Fitting a minibinder to a basic, partly flat site on a DUF6883 protein

This site posed two chemical problems at once. Its arginines and lysines called for acidic partners, but salt bridges between flexible, solvent-exposed side chains often gain little over contact with water. Alongside those charges lay tyrosines and a run of small strand residues, which offered little depth for burying anything. The target was a DUF6883 domain-containing protein from Acidobacteriota, possibly a single domain of it, and the binder was a helical protein of 78 residues. Every structure and every effect on binding described here was a computational judgment, drawn from how a structure prediction model rated the interface, and none was measured.

Target sequence: MKLPNGDKAIVDLAKLLDYCLNPQHPRGRNKARVFASIGIQRAEAEYLRYALLVAAREGEAEPGGATAYGQRYTIDFGLARPSRTVRIRSSWIVRNGEELPRLTSCYVL

Starting binder sequence: QRLSVEEEVEFILEAYEQSGGDYEKFERALSRRFRSPRDRLRYERIVERLARDIGDYDEDTRMDAEEIIEAYRARLAQ

Co-folded model of the target and the binder:
């Protein structure tokens, strides 16, 4: 299925800078290490953000759990790198009472 | 390899995030890690630590933690 309102998805740059690409974050550092191995570090956060926005608009969303906080989705997409295409998993939520999906995390598969 | 309680909390949060909030996927990841009756006691201590520290987490992590805690408590009520 398509992510609901995916053309208006919210990707907070702080989520990328402070978590997914942050080598100092307790959980994010493992994600950051793998991203760094494919040439994506904090300096590439805007590039990654753009790719996530494209994935939110065009990717195939799989619904996750509907919880007290909202409906979750995952989108797996390919990110072209100089020597290969790398698979990335992105996680999204549409919070109860809101209409737009928000990125919660992303990492290399 | 043996992880500290803090490292186990981080593993549990990571596994839940990777499951996309799908409890069946999450439970499969847990079952690979926590197989024995002693592992169940360890998981209880991890959930207690998660509940103790929940106020220190960012909003997304706090939501995940609350869902993990609620699922654990609901399972105990059965």
């Amino acid at each position: 299925m398509k992510l609901p309102n995916g053309d208006k998805a919210i990707v907070d740059l702080a989520k990328l800078l402070d978590y997914c690409l942050n080598p100092q974050h307790p959980r994010g550092r493992n994600k950051a290490r793998v991203f760094a191995s494919i040439g994506i570090q904090r300096a590439e956060a805007e590039y990654l953000r753009y790719a996530l926005l494209v994935a939110a608009r065009e990717g195939e969303a799989e619904p996750g759990g509907a919880t007290a906080y909202g409906q979750r989705y995952t989108i797996d997409f390919g990110l072209a790198r100089p020597s290969r295409t790398v698979r990335i998993r992105s996680s999204w939520i549409v919070r109860n009472g809101e209409e737009l999906p928000r990125l919660t995390s992303c990492y290399v598969l | 390899q043996r992880l500290s309680v803090e490292e186990e909390v981080e593993f549990i949060l990571e596994a839940y995030e990777q499951s996309g909030g799908d409890y069946e996927k999450f439970e499969r990841a847990l079952s690979r890690r926590f197989r024995s009756p002693r592992d169940r006691l360890r998981y209880e201590r991890i959930v207690e630590r998660l509940a103790r520290d929940i106020g220190d987490y960012d909003e997304d992590t706090r939501m995940d933690a609350e869902e993990i805690i609620e699922a654990y408590r609901a399972r105990l009520a059965q």

The starting design engaged the target mainly through two helices. On binder helix 1, E10 and L13 lay against target R27, while E17 reached target Y19, K31 and S105. On helix 4, D60 paired with target K15 and R95, D64 and E67 paired with R72, and M63 and E66 rested on Y69. This design served as the current lead until a variant bettered it. All mutations below were in the binder.

The first variant combined E14I and E59M. E14, in helix 1, only grazed target R27 and K31, while E59, in helix 4, formed a salt bridge with R95. Predicted binding was greatly reduced, and the model could not place the binder reliably. Removing two acids next to basic residues probably weakened the charge match, though the two effects could not be separated.

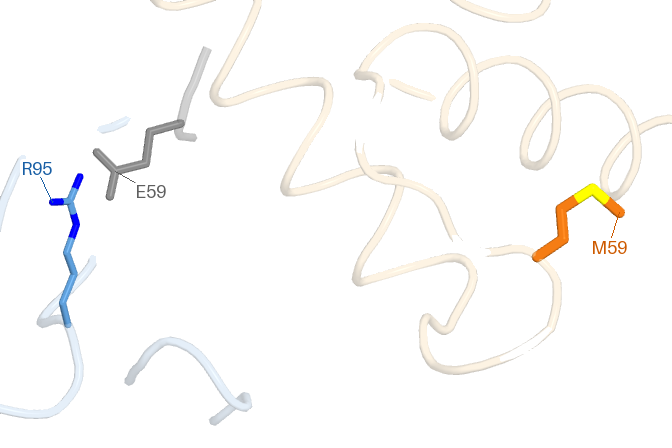
E59M near target R95, overlaid on the lead's pose, with the old side chain gray, the new one orange and target residues blue, as in the other close-ups. Dashes in these pictures mark polar contacts in a single prediction; the text follows the consensus of the predictions, so the two can differ.

G20I changed a glycine in the loop after helix 1 that made only faint contact with target G64, G65, R72 and T74. Predicted binding improved, and this became the current lead. I20 packed against R72 and T74, and its backbone hydrogen-bonded to that of G65. Elsewhere, binder E17 stopped packing on S105, and Q18 on Y107. The branched side chain likely covered the threonine and the hydrocarbon stem of the arginine, while holding the loop where its main chain could meet the target strand.

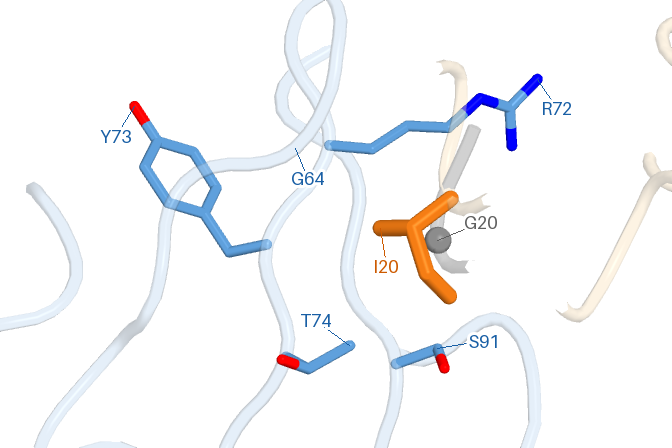
G20I with target G64, R72, Y73, T74 and S91.

Next came G21S, at the adjacent loop glycine, which sat lightly against target G65, A66, T67 and R72. The result was a large drop in predicted binding, with no dependable pose. There may have been no room for a side chain, or the loop may have needed backbone angles that only glycine adopts easily.

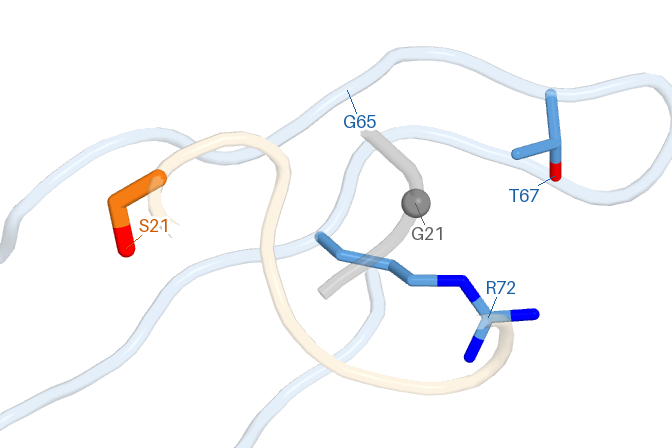
G21S overlaid on the lead's pose, with target G65, T67 and R72.

D22R and E59D were then made together. D22, in the same loop, just brushed target G65, and E59 both packed against R95 and paired with its charge. Predicted binding fell sharply, and the complex became uncertain. A charge reversal facing a basic target was the more drastic change, but this pair alone could not establish which mutation was responsible.

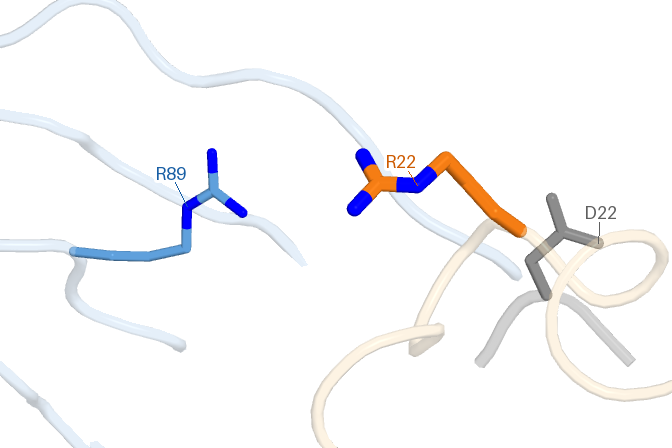
D22R overlaid on the lead's pose, with target R89.

E14D shortened a glutamate that, in the current lead, formed a salt bridge with target K31. This variant showed much reduced predicted binding. D14 paired with R27 instead, binder E17 also gained a bridge to R27, and E67 picked up a hydrogen bond to the backbone of target A68. The new contacts evidently did not compensate, perhaps because the shorter acid fitted less well among the charges around helix 1.

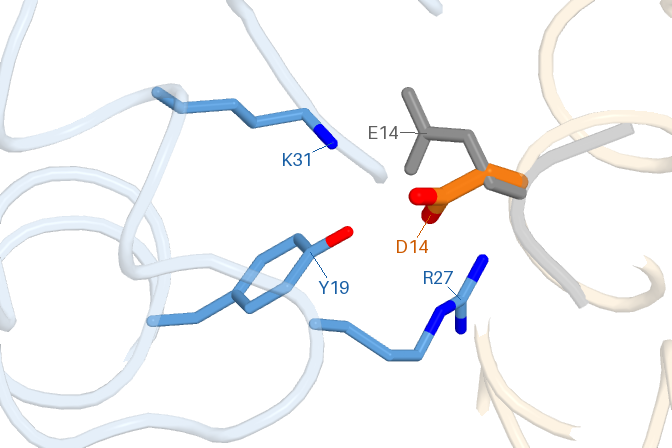
E14D with target Y19, R27 and K31.

Another variant paired E59D with A71G. E59 still had its packing and salt bridge with target R95, while A71, further along helix 4, had no consistent contact with the target. Predicted binding was improved, making this the current lead, with I20, D59 and G71 carried forward. D59 hardly reached R95, and G71 stayed clear of the target. The contacts did not explain the gain, and neither mutation could be credited individually. The salt bridge from position 59 was, however, dispensable in this setting.

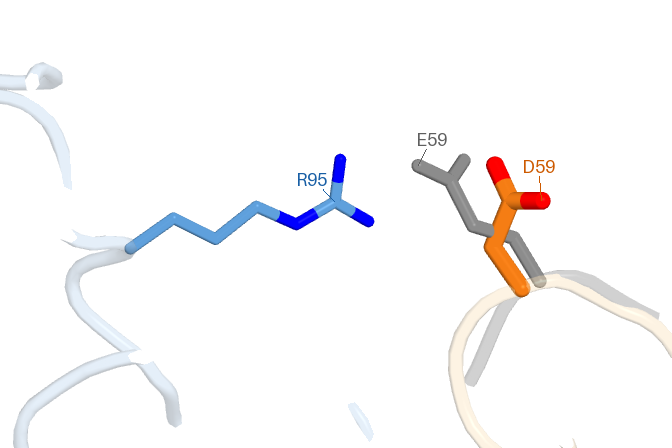
E59D with target R95.

E14D was tried on this updated lead, where E14 again paired with target K31. Predicted binding was reduced, though less severely than before. This time D14 kept the bridge to K31, so the loss of that pairing could not account for both results. Aspartate has less reach and is a poorer helix former than glutamate, and either property might have mattered.

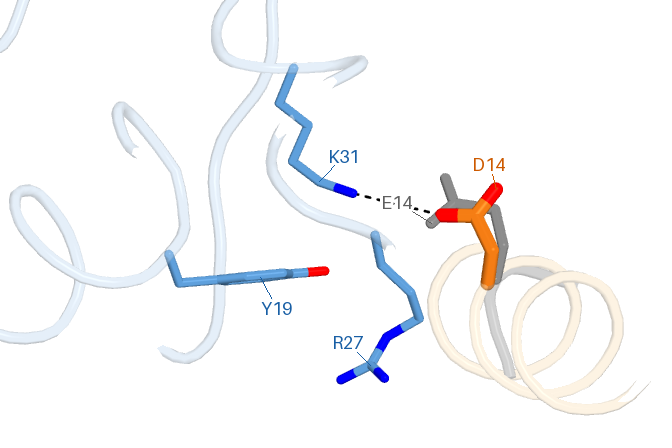
E14D in the updated lead, with target Y19, R27 and K31.

The following variant joined E14D to D22R, altering the partner of target K31 and the loop aspartate that skimmed G65. A steep reduction in predicted binding followed, and no reliable pose emerged. The loss exceeded that from E14D alone on the same lead, suggesting that the arginine added a penalty.

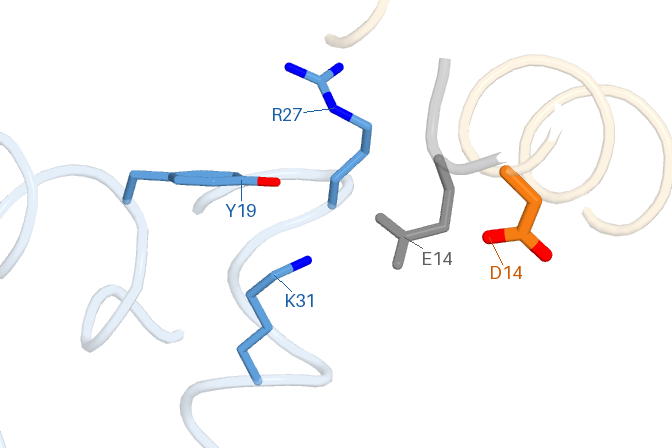
E14D overlaid on the lead's pose, with target Y19, R27 and K31.

D22R was also combined with D64S. D22 had its marginal contact with target G65, whereas D64, in helix 4, formed a salt bridge with R72. Predicted binding was far lower, with the binder's position unresolved. Serine could not supply a countercharge for R72, but the accompanying arginine left its share of the loss unknown.

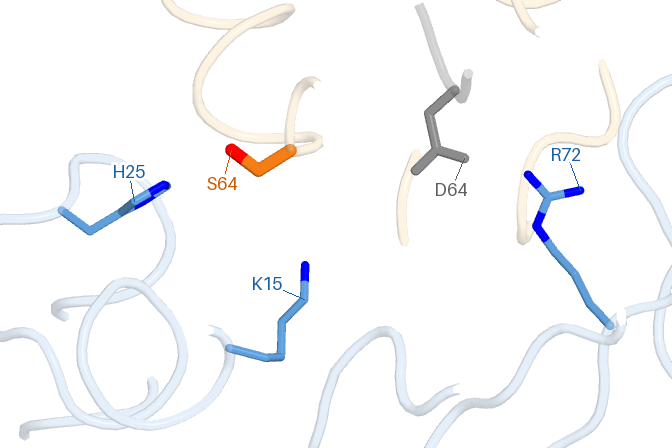
D64S overlaid on the lead's pose, with target K15, H25 and R72.

In another pairing, D22R came with L30I. D22 lay at the fringe of target G65, and L30, in helix 2, made no lasting target contact. Here too predicted binding dropped heavily, leaving no trustworthy complex. A beta-branched residue might have disturbed helix 2, although the recurrence of D22R made that mutation the likelier cause.

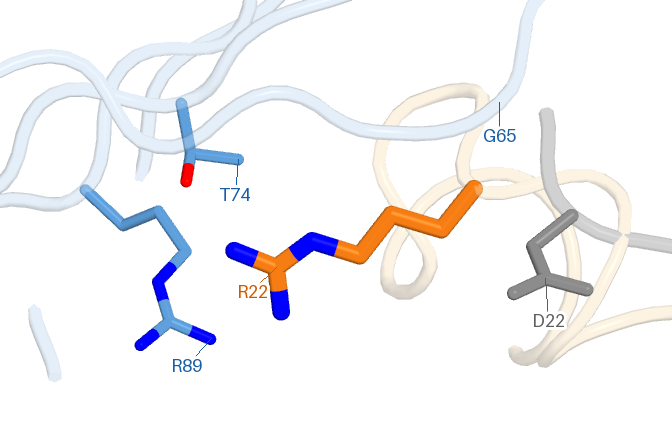
D22R overlaid on the lead's pose, with target G65, T74 and R89.

T61K and M63K placed two lysines in helix 4. T61 had hydrogen-bonded to target R27, and M63 had packed against Y69 and R95. Together they greatly reduced predicted binding, and the model found no convincing arrangement. Both lysines would have faced target arginines, so repulsion was plausible, as was the loss of the original contacts.

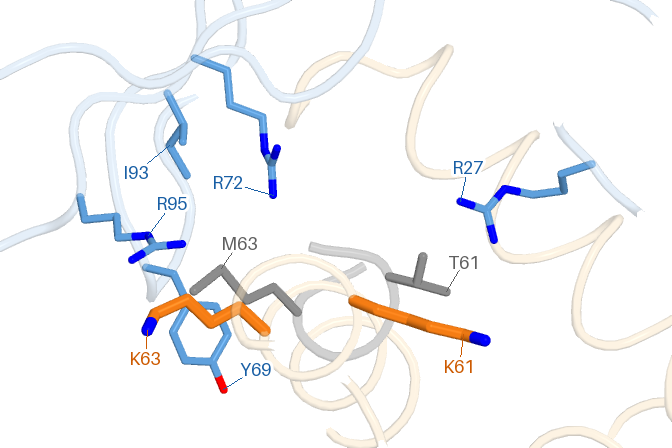
T61K and M63K with target R27, Y69, R72, I93 and R95.

T61I on its own swapped the threonine that hydrogen-bonded to target R27 for an uncharged residue with similar branching. Predicted binding declined steeply, and the pose was uncertain. Isoleucine lacks the hydroxyl and is bulkier. Taken with the lysine variant, this suggested that a small polar side chain suited the position.

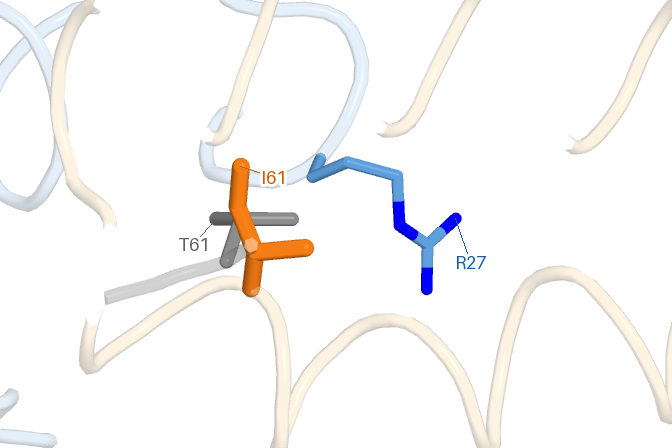
T61I with target R27.

D22R was then tested alone, replacing the aspartate that only just met target G65. Predicted binding was much reduced, again without a credible pose. This mutation was thus sufficient for a large loss, and the earlier variants containing it said little about their other mutations. Arginine may have been repelled by nearby target R89, or the aspartate may have helped to shape the loop.

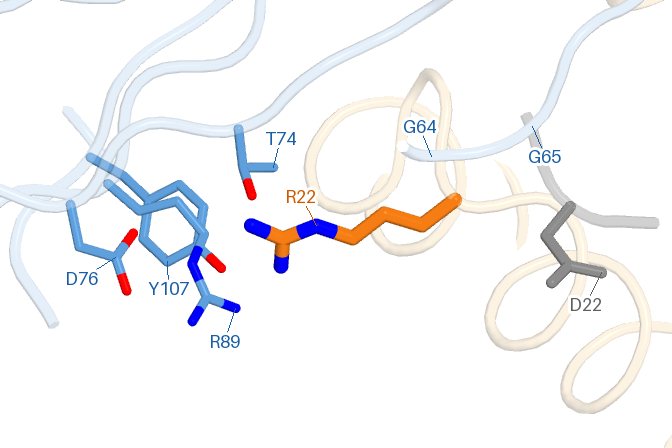
D22R overlaid on the lead's pose, with target G64, G65, T74, D76, R89 and Y107.

M63R and E66M changed two helix 4 residues that flanked target Y69. M63 packed on that ring and on R95, while E66 packed on it and also hydrogen-bonded to it. The pair caused a large fall in predicted binding, and no pose could be trusted. Positive charge near R95 would fit both this result and the one involving M63K, but neither substitution was isolated, and losing the E66 hydrogen bond could also have contributed.

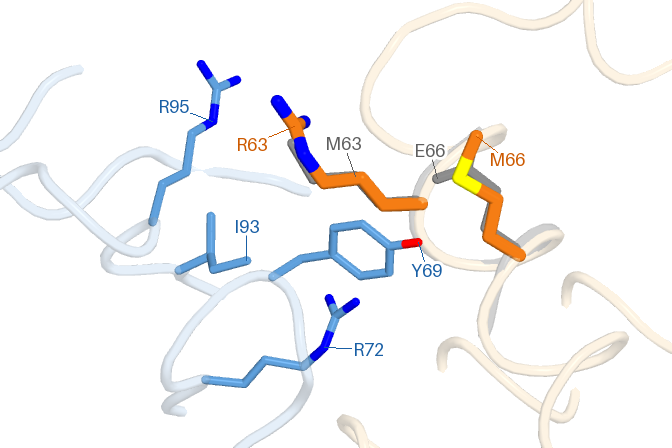
M63R and E66M with target Y69, R72, I93 and R95.

F34Y added a hydroxyl to a loop phenylalanine that had no regular contact with the target. Predicted binding was essentially unchanged, and the current lead was retained. Y34 also stayed off the interface, so the hydroxyl presumably had nothing on the target to engage.

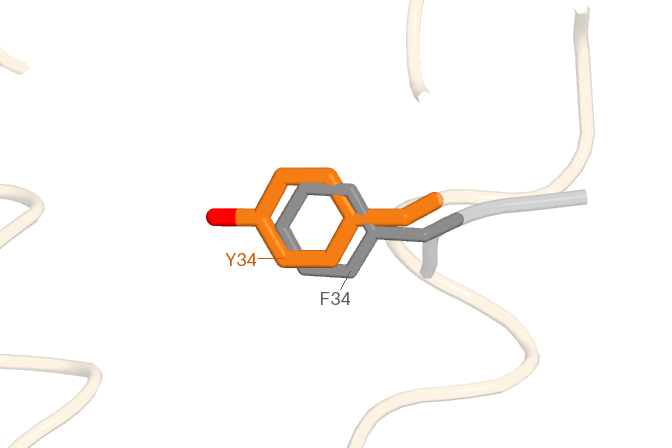
F34Y, with no target residue close enough to be drawn.

I20G restored the original glycine in place of the isoleucine, which packed on target G64, R72 and T74 and shared a backbone hydrogen bond with G65. Predicted binding was greatly reduced. G20 merely grazed those residues, and more distant contacts went too: binder E10 with target P26, E14 with K31, and D60 with R95. Binder Q18 gained contacts with R89 and Y107, and T61 packed on R27, but these did not make up the difference. The isoleucine appeared to set the seating of the whole binder.

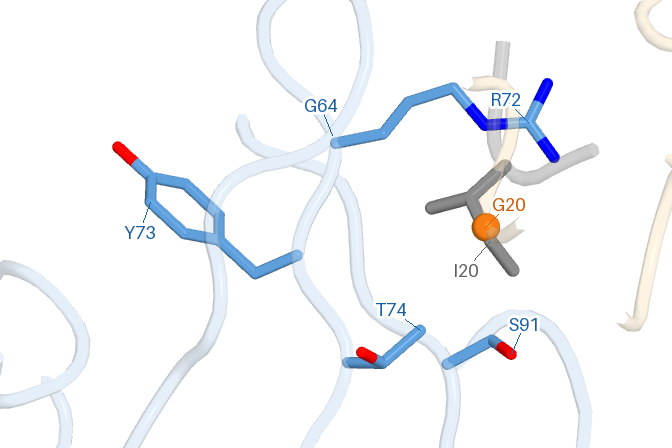
I20G with target G64, R72, Y73, T74 and S91.

The best design overall carried G20I, E59D and A71G. Its predicted binding was far better than that of the start, and its interface was modelled with confidence.

Final binder sequence: QRLSVEEEVEFILEAYEQSIGDYEKFERALSRRFRSPRDRLRYERIVERLARDIGDYDDDTRMDAEEIIEGYRARLAQ

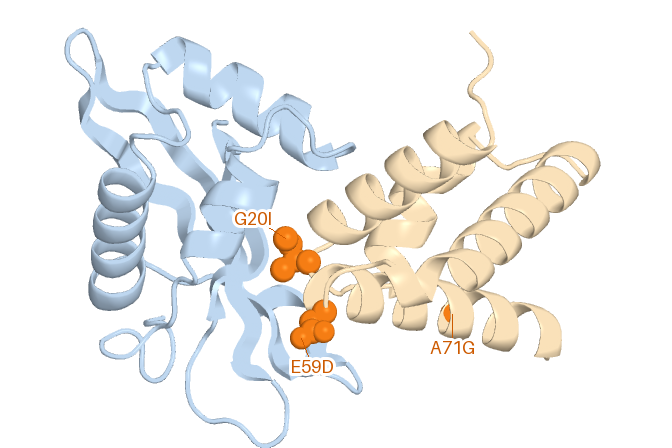
The final complex, with the target pale blue, the binder pale orange and the side chains that differ from the start shown as orange spheres.

For this target, the predictions favored a hydrophobic anchor amid acidic and polar contacts. The best-supported choice was isoleucine at binder position 20, covering target G64, R72 and T74 with its backbone bonded to G65, followed by glycine at 21 and aspartate at 22. Helix 1 did best with glutamate at 14 facing K31, and helix 4 with threonine at 61 facing R27.

The remaining interface positions were never varied singly, so their support came mainly from the modelled contacts. Binder E10 and L13 met target R27, and E17 met Y19, K31 and S105. Acids at 60, 64 and 67 served K15, R95 and R72, while nonpolar M63 and hydrogen-bonding E66 held Y69. The predictions argued against new positive charge facing this surface, most clearly at 22, and against shortening E14, replacing the hydroxyl at 61 with hydrophobic bulk, adding a side chain at 21 or removing the one at 20.